# Nanobody swaps against toxin YoeB

Target, toxin YoeB from the Microgenomates group: MYNVLFTKKSLKGLDKLASTDIKRILLTLKSFTYPFPLKYNIRKMVGTIGFYRLRVGNIRIPFELDHDRKEIWIRKIAYRGSIY

Starting nanobody, numbered sequentially along its chain: DVQLVESGGGLVQPGGSLRLSCAASGFTSSVQATGWFRQAPGKEREFIGAIREILDSTYYADSEQGRFTISRDNSKNTLYLQMNSLRPEDTAVYYCAKEKGLLLRGPGDRDNYYWGQGTLVTVSS

The predicted pose of the binder on its target:
């Protein structure tokens, strides 16, 4: 079972969301692992290896798979259009 | 980064009560859970329970039977563990822990937490 890990950047991004959106993200990520469950809206990022984006409503969650360590690294959490 | 300081341990008689405190400083986030573990002599560190502030939720290990209550002071960065009806089997070092990331599927390994130094609780006649 892959561990979901958060960078300081992704934690700060999560703190900036409205409280209802924070709760929705936490519940969504609770079951998040590899292989990805079918219910999750995930795209592989073009031109990359191991980089993906999860969509939860208007929230975008870039993440990276590390198969060697069995880890999913949440790199950023932000509203759509609020990229960086 | 995060510093955790437990207090309130000591010697208590069976049937007694004790309240432990954990003061946190440094980077803090309402989304990262803070909780309590214990480690009895010769045993593995055992999860007791935790609070995730942003969710206003408190959760306990399935093995806990309602004798322990976790709470916090909203005006302070302090977490409490109220222990009632204490038994000799509750003798352990009690640790405050704050997750480094978010552990959404239950307790993680030792490396997934910032730890306090621990406070010893001895339950004996």
């Amino acid at each position: 079972m892959y561990n979901v890990l958060f960078t300081k950047k992704s934690l700060k991004g999560l703190d900036k969301l409205a409280s209802t959106d924070i709760k929705r993200i936490l519940l969504t990520l609770k079951s998040f692992t590899y292989p990805f469950p079918l219910k999750y809206n995930i795209r592989k990022m073009v031109g990359t290896i191991g980089f993906y984006r999860l969509r939860v409503g208007n929230i975008r969650i870039p993440f990276e798979l590390d198969h060697d360590r069995k880890e999913i690294w949440i790199r950023k959490i932000a509203y759509r259009g609020s990229i960086y | 980064d995060v510093q955790l300081v437990e207090s309130g341990g000591g010697l208590v008689q069976p049937g007694g009560s004790l309240r432990l405190s954990c003061a946190a400083s440094g980077f803090t986030s309402s989304v990262q859970a803070t909780g309590w573990f214990r480690q009895a002599p010769g045993k593995e560190r055992e999860f007791i329970g935790a609070i995730r502030e942003i969710l206003d939720s408190t959760y306990y290990a399935d093995s806990e039977q309602g004798r322990f209550t976790i709470s916090r002071d909203n005006s302070k960065n302090t977490l409490y563990l109220q222990m009632n009806s204490l038994r000799p089997e509750d003798t352990a070092v009690y640790y405050c822990a704050k997750e480094k990331g978010l552990l959404l599927r239950g307790p993680g390994d030792r490396d997934n937490y910032y730890w306090g130094q621990g406070t010893l609780v001895t339950v004996s006649s």

Every structure and change in binding described here is predicted by computation rather than measured.

## Q32Y/L55W

Binder Gln32 in CDR1 grazes target Leu11, while Leu55 in CDR2 rests against target Lys23 and Leu26. Does making both aromatic, Q32Y/L55W, enhance predicted affinity over the starting sequence?

Prediction: No, it is greatly diminished. The mutant cannot be placed reliably on the target. The rings may be too bulky, but neither swap can be blamed alone.

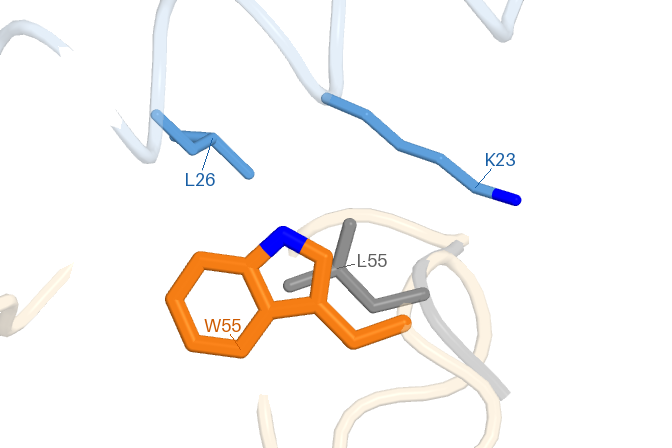
L55W near target Lys23 and Leu26, with the old side chain gray, the new one orange and target residues blue. Throughout, dashed lines are the polar contacts of just the one model drawn; the text follows the consensus of the predictions, so the two can differ.

## Q32I/R105N

Binder Arg105 in CDR3 lies against target Met1 and Lys30 and hydrogen-bonds to the backbone of target Tyr2 and Phe32. Q32I/R105N shortens it and makes binder position 32, beside target Leu11, nonpolar. Is this mutant expected to bind less well than the parent sequence, the best design so far?

Prediction: Yes, less well. Its contacts are uncertain, though asparagine may be too short to reach those backbone groups.

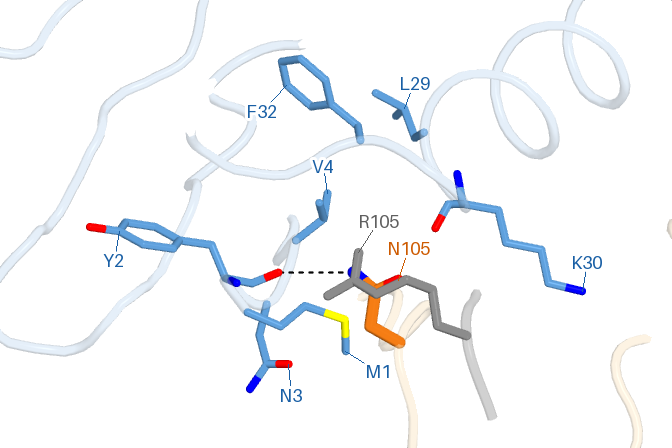
R105N near target Met1, Tyr2, Lys30 and Phe32.

## S57E

Binder Ser57 in CDR2 has no lasting contact with the target. Is the effect of S57E on predicted affinity positive, negative, or null?

Prediction: Positive. Glu57 forms a salt bridge with target Lys30. Glutamate apparently supplies the reach and negative charge that serine lacks, and the swap joins the parent sequence.

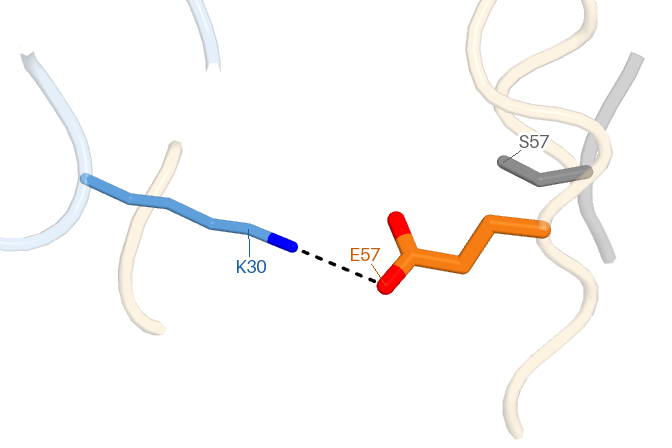
S57E beside target Lys30.

## K100Q/L102K

In the binder's CDR3, Lys100 brushes target Leu11, and Leu102 sits against target Phe6 and Leu11. Does K100Q/L102K show enhanced predicted affinity over the parent sequence?

Prediction: No, it is sharply diminished, and no dependable binding arrangement emerges. Placing charged lysine against hydrophobic side chains is probably costly, although K100Q may contribute.

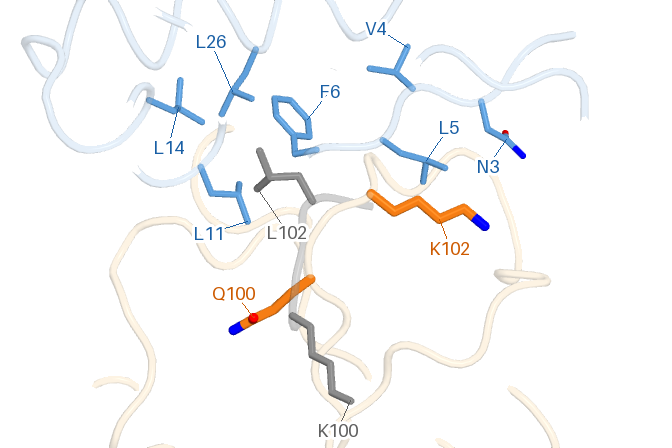
K100Q/L102K near target Phe6, Leu11, Leu14 and Leu26.

## I54W/L104Y

Binder Ile54 in CDR2 touches target Ile22, and Leu104 in CDR3 nestles against target Phe6, Leu29 and Lys30. Is I54W/L104Y expected to bind less well than the parent sequence?

Prediction: Yes, far less well. The mutant's placement is unresolved. Larger rings could crowd these mostly helical surfaces, but their separate effects are unknown.

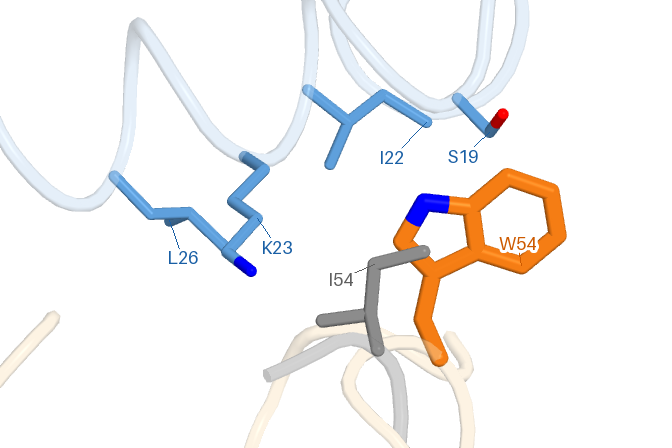
I54W near target Ser19, Ile22, Lys23 and Leu26.

## R105F

Binder Arg105 now contacts target Met1 and hydrogen-bonds to the backbone of target Tyr2, Lys30 and Phe32. Is the modelled effect of R105F on affinity positive, negative, or null?

Prediction: Strongly negative. No trustworthy complex is obtained. Phenylalanine's ring cannot donate arginine's hydrogen bonds, which plausibly explains the loss.

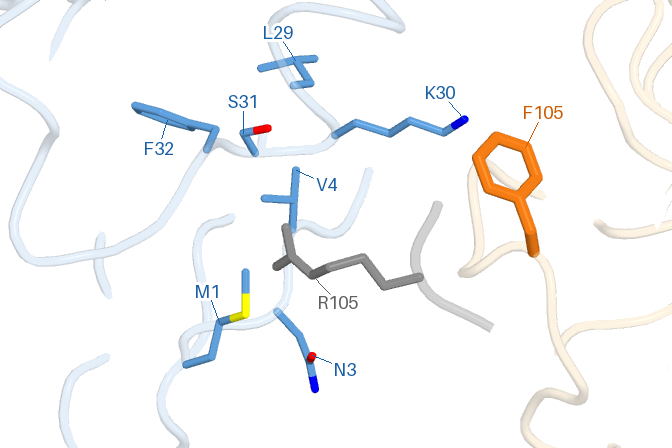
R105F, laid onto the earlier design's pose, near target Met1, Lys30 and Phe32.

## F27Y/L102I

Binder Phe27 in CDR1 skims target Asp15, while binder Leu102 meets target Phe6 and Leu11. Does F27Y/L102I enhance computed affinity over the parent sequence?

Prediction: Yes, it is enhanced, and both swaps are kept. Tyr27 still only skims Asp15, whereas Ile102 retains leucine's partners and adds target Leu26. Isoleucine branches closer to the backbone and may fit this hydrophobic patch better, though this pair alone cannot assign the credit.

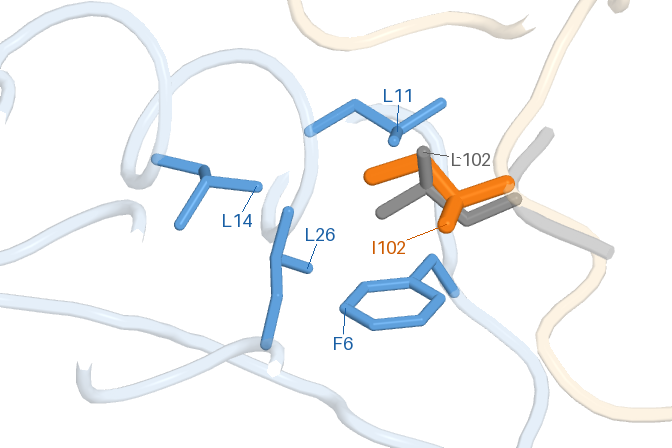
L102I among target Phe6, Leu11, Leu14 and Leu26.

## Q32A/I102L

Binder Gln32 now has no consistent target partner, and binder Ile102 touches target Phe6, Leu11 and Leu26. Is Q32A/I102L predicted to bind less well than the parent sequence?

Prediction: Yes, less well. Ala32 also lacks a steady partner, and Leu102 misses target Leu26. Binder Val31 picks up target Leu14 and Leu26, apparently without compensating. This fits a preference for isoleucine at 102, though Q32A could also matter.

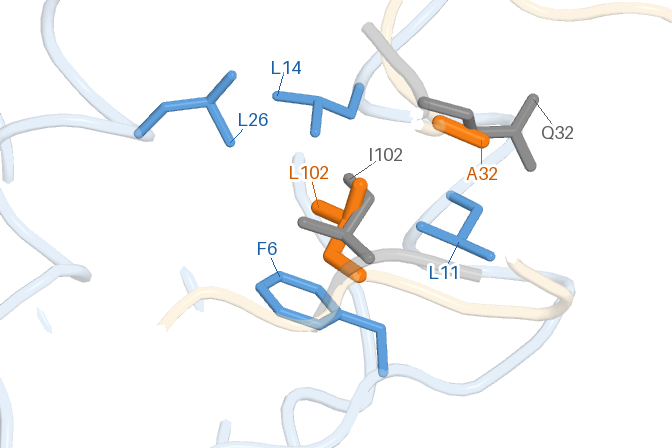
Q32A/I102L near target Phe6, Leu11, Leu14 and Leu26.

## R105S

Binder Arg105 leans on target Met1 and hydrogen-bonds to the backbone of target Lys30 and Phe32. Does R105S have a positive, negative, or null effect on predicted affinity?

Prediction: Negative. Ser105 makes only glancing contact with Met1, and the hydrogen bonds disappear. Serine is polar but probably too short to stand in for arginine.

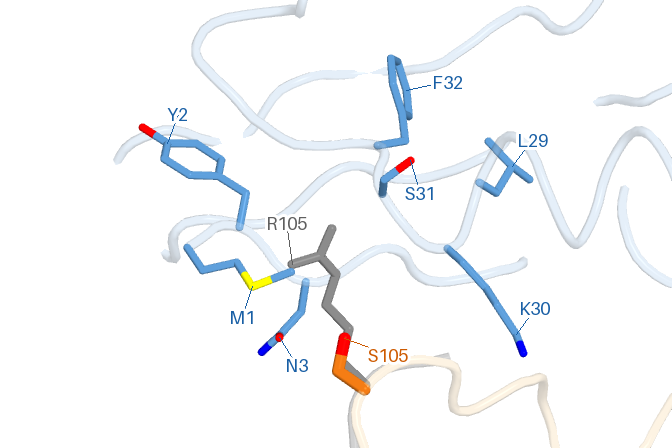
R105S near target Met1, Lys30 and Phe32.

## S30I/G101S

Binder Ser30 in CDR1 makes no stable target contact, and Gly101 in CDR3 just reaches target Leu11. Does S30I/G101S show enhanced modelled affinity over the parent sequence?

Prediction: Yes, enhanced, and both swaps carry forward. Ser101 hydrogen-bonds to the backbone of target Phe6, in a strand. Ile30 finds no steady partner, and binder Val31 loses target Ile22. The new bond is a plausible source of the gain, but neither swap is tested alone.

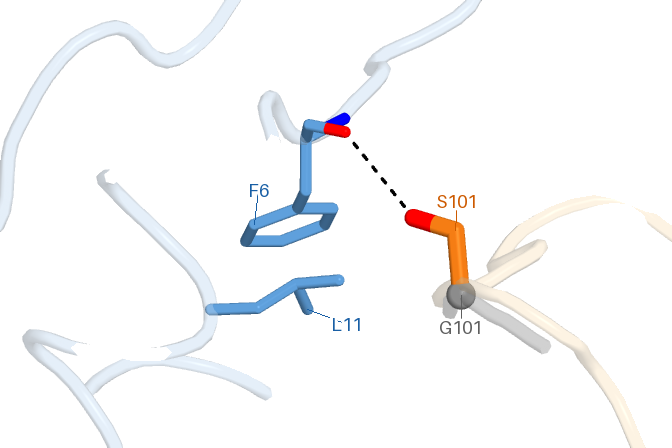
G101S beside target Phe6 and Leu11.

## S101N

Binder Ser101 hydrogen-bonds to the target backbone at Phe6. Is S101N expected to bind less well than the parent sequence?

Prediction: No, about as well. Asn101 keeps the bond and settles against target Leu5 and Phe6, while binder Leu104 loses its contact with Phe6. These changes may offset each other. Serine stays in the parent sequence.

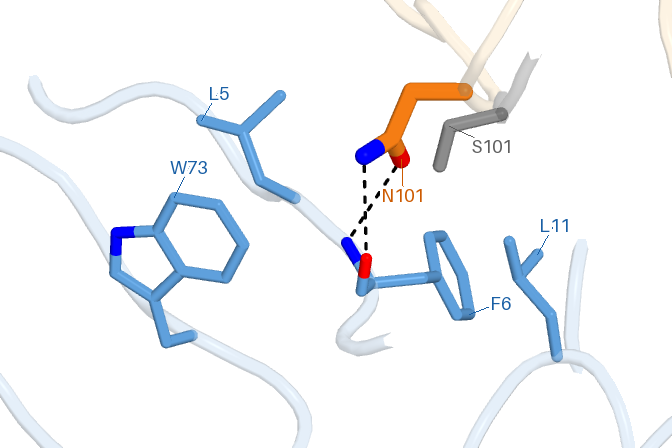
S101N near target Leu5, Phe6, Leu11 and Trp73.

## E57A/I102L

Binder Glu57 pairs with target Lys30, and binder Ile102 spans target Phe6, Leu11 and Leu26. Is the effect of E57A/I102L on computed affinity positive, negative, or null?

Prediction: Strongly negative. The salt bridge vanishes, Leu102 misses target Leu26, and binder Leu55 loses target Lys23 and Leu27. CDR1 gains contacts with target Lys12, Leu14 and Asp15, but these seem a poor exchange for the lost charge pairing and packing.

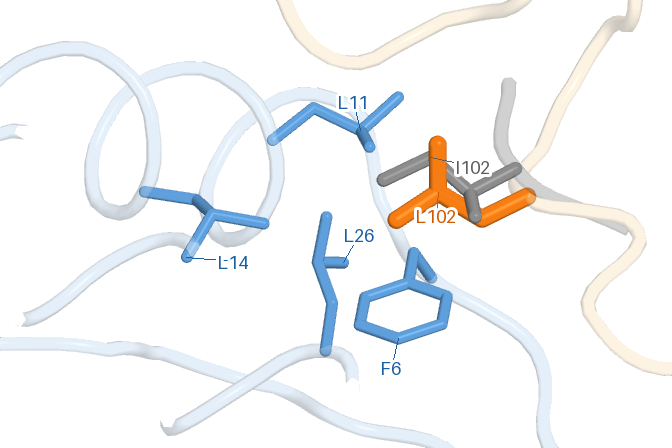
I102L among target Phe6, Leu11, Leu14 and Leu26.

## I102F

Binder Ile102 sits where Phe6, on a target strand, meets Leu11 and Leu26 from the target's helices. Does I102F enhance predicted affinity over the parent sequence?

Prediction: No, it is greatly diminished. The mutant's contacts cannot be assigned with confidence. Phenylalanine is also hydrophobic, so the likely problem is the size and shape of its rigid ring.

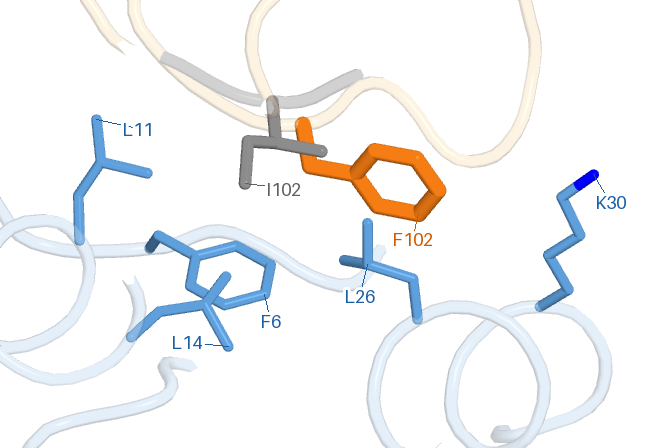
I102F near target Phe6, Leu11 and Leu26.

## E57Q/S101Y

Binder Glu57 forms the salt bridge to target Lys30, and binder Ser101 bonds to the backbone of target Phe6. Is E57Q/S101Y predicted to bind less well than the parent sequence?

Prediction: Yes, far less well. Uncharged Gln57 only grazes Lys30, and Tyr101 gives up the backbone bond to lie against target Thr7 and Lys8. Losing both polar links probably outweighs new contacts from binder Ser29, Val31 and Gln32, though each swap's share is unknown.

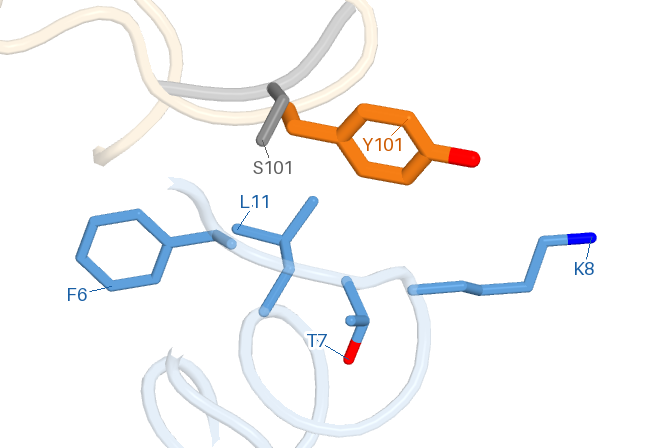
S101Y near target Phe6, Thr7 and Lys8.

## S101N/I102L

Binder Ser101 engages the backbone of target Phe6, while neighboring Ile102 covers target Phe6, Leu11 and Leu26. Is the predicted effect of S101N/I102L on affinity positive, negative, or null?

Prediction: Negative. Asn101 preserves the hydrogen bond and rests against Phe6, but Leu102 again misses Leu26. Because S101N alone makes little difference, I102L is the likely cause.

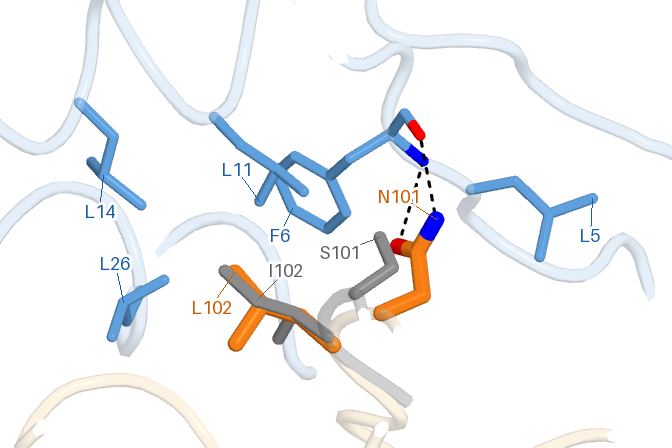
S101N/I102L near target Leu5, Phe6, Leu11 and Leu26.

## R105F in the updated parent sequence

Binder Arg105 touches target Met1 and hydrogen-bonds to the backbone of target Tyr2, Lys30 and Phe32. Does R105F enhance computed affinity in this newer background?

Prediction: No, it is diminished. Phe105 lies against target Asn3, Val4 and Lys30, and binder Ile54 gains target Lys23. This packing apparently cannot replace arginine's hydrogen bonds.

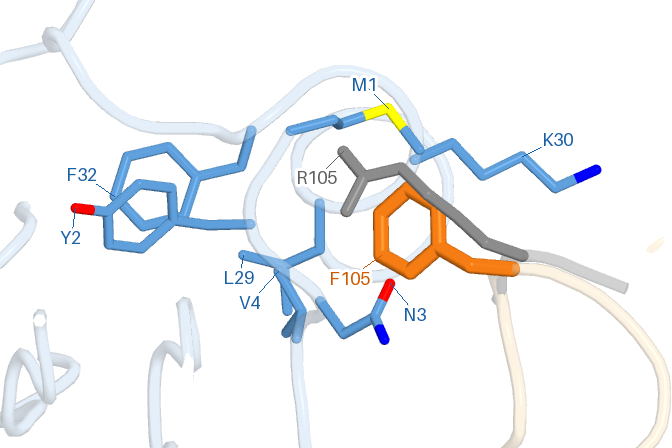
R105F near target Met1, Asn3, Val4 and Lys30.

## What does this target want from a binder?

The best design overall carries F27Y/S30I/S57E/G101S/L102I: DVQLVESGGGLVQPGGSLRLSCAASGYTSIVQATGWFRQAPGKEREFIGAIREILDETYYADSEQGRFTISRDNSKNTLYLQMNSLRPEDTAVYYCAKEKSILLRGPGDRDNYYWGQGTLVTVSS

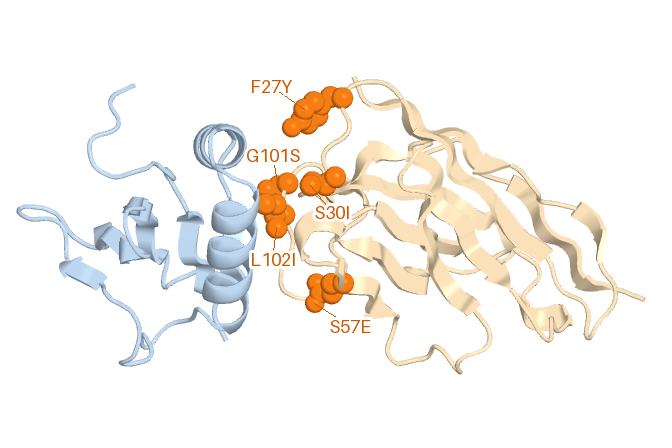
The final complex, with the target pale blue, the binder pale orange and side chains that differ from the start as orange spheres.

This design is predicted to bind far better than the start, with moderate confidence in its interface.

In the binder's CDR3, the predictions favor isoleucine at 102 against target Phe6, Leu11 and Leu26, flanked by hydrogen bonds to the target backbone from serine or asparagine at 101 and arginine at 105. In CDR2, they favor negatively charged glutamate at 57, opposite target Lys30. Binder Ile54, Leu55 and Leu104 supply aliphatic packing. Binder Tyr27 hydrogen-bonds to target Asp15 in the final model, although its individual value, like that of binder Ile30, is untested.

The predictions argue against leucine or phenylalanine at binder position 102 and against every tested replacement of Arg105. On the weaker evidence of paired swaps, they also discourage lysine at 102, removing the charge at 57, and large aromatic side chains at 32, 54, 55, 101 and 104.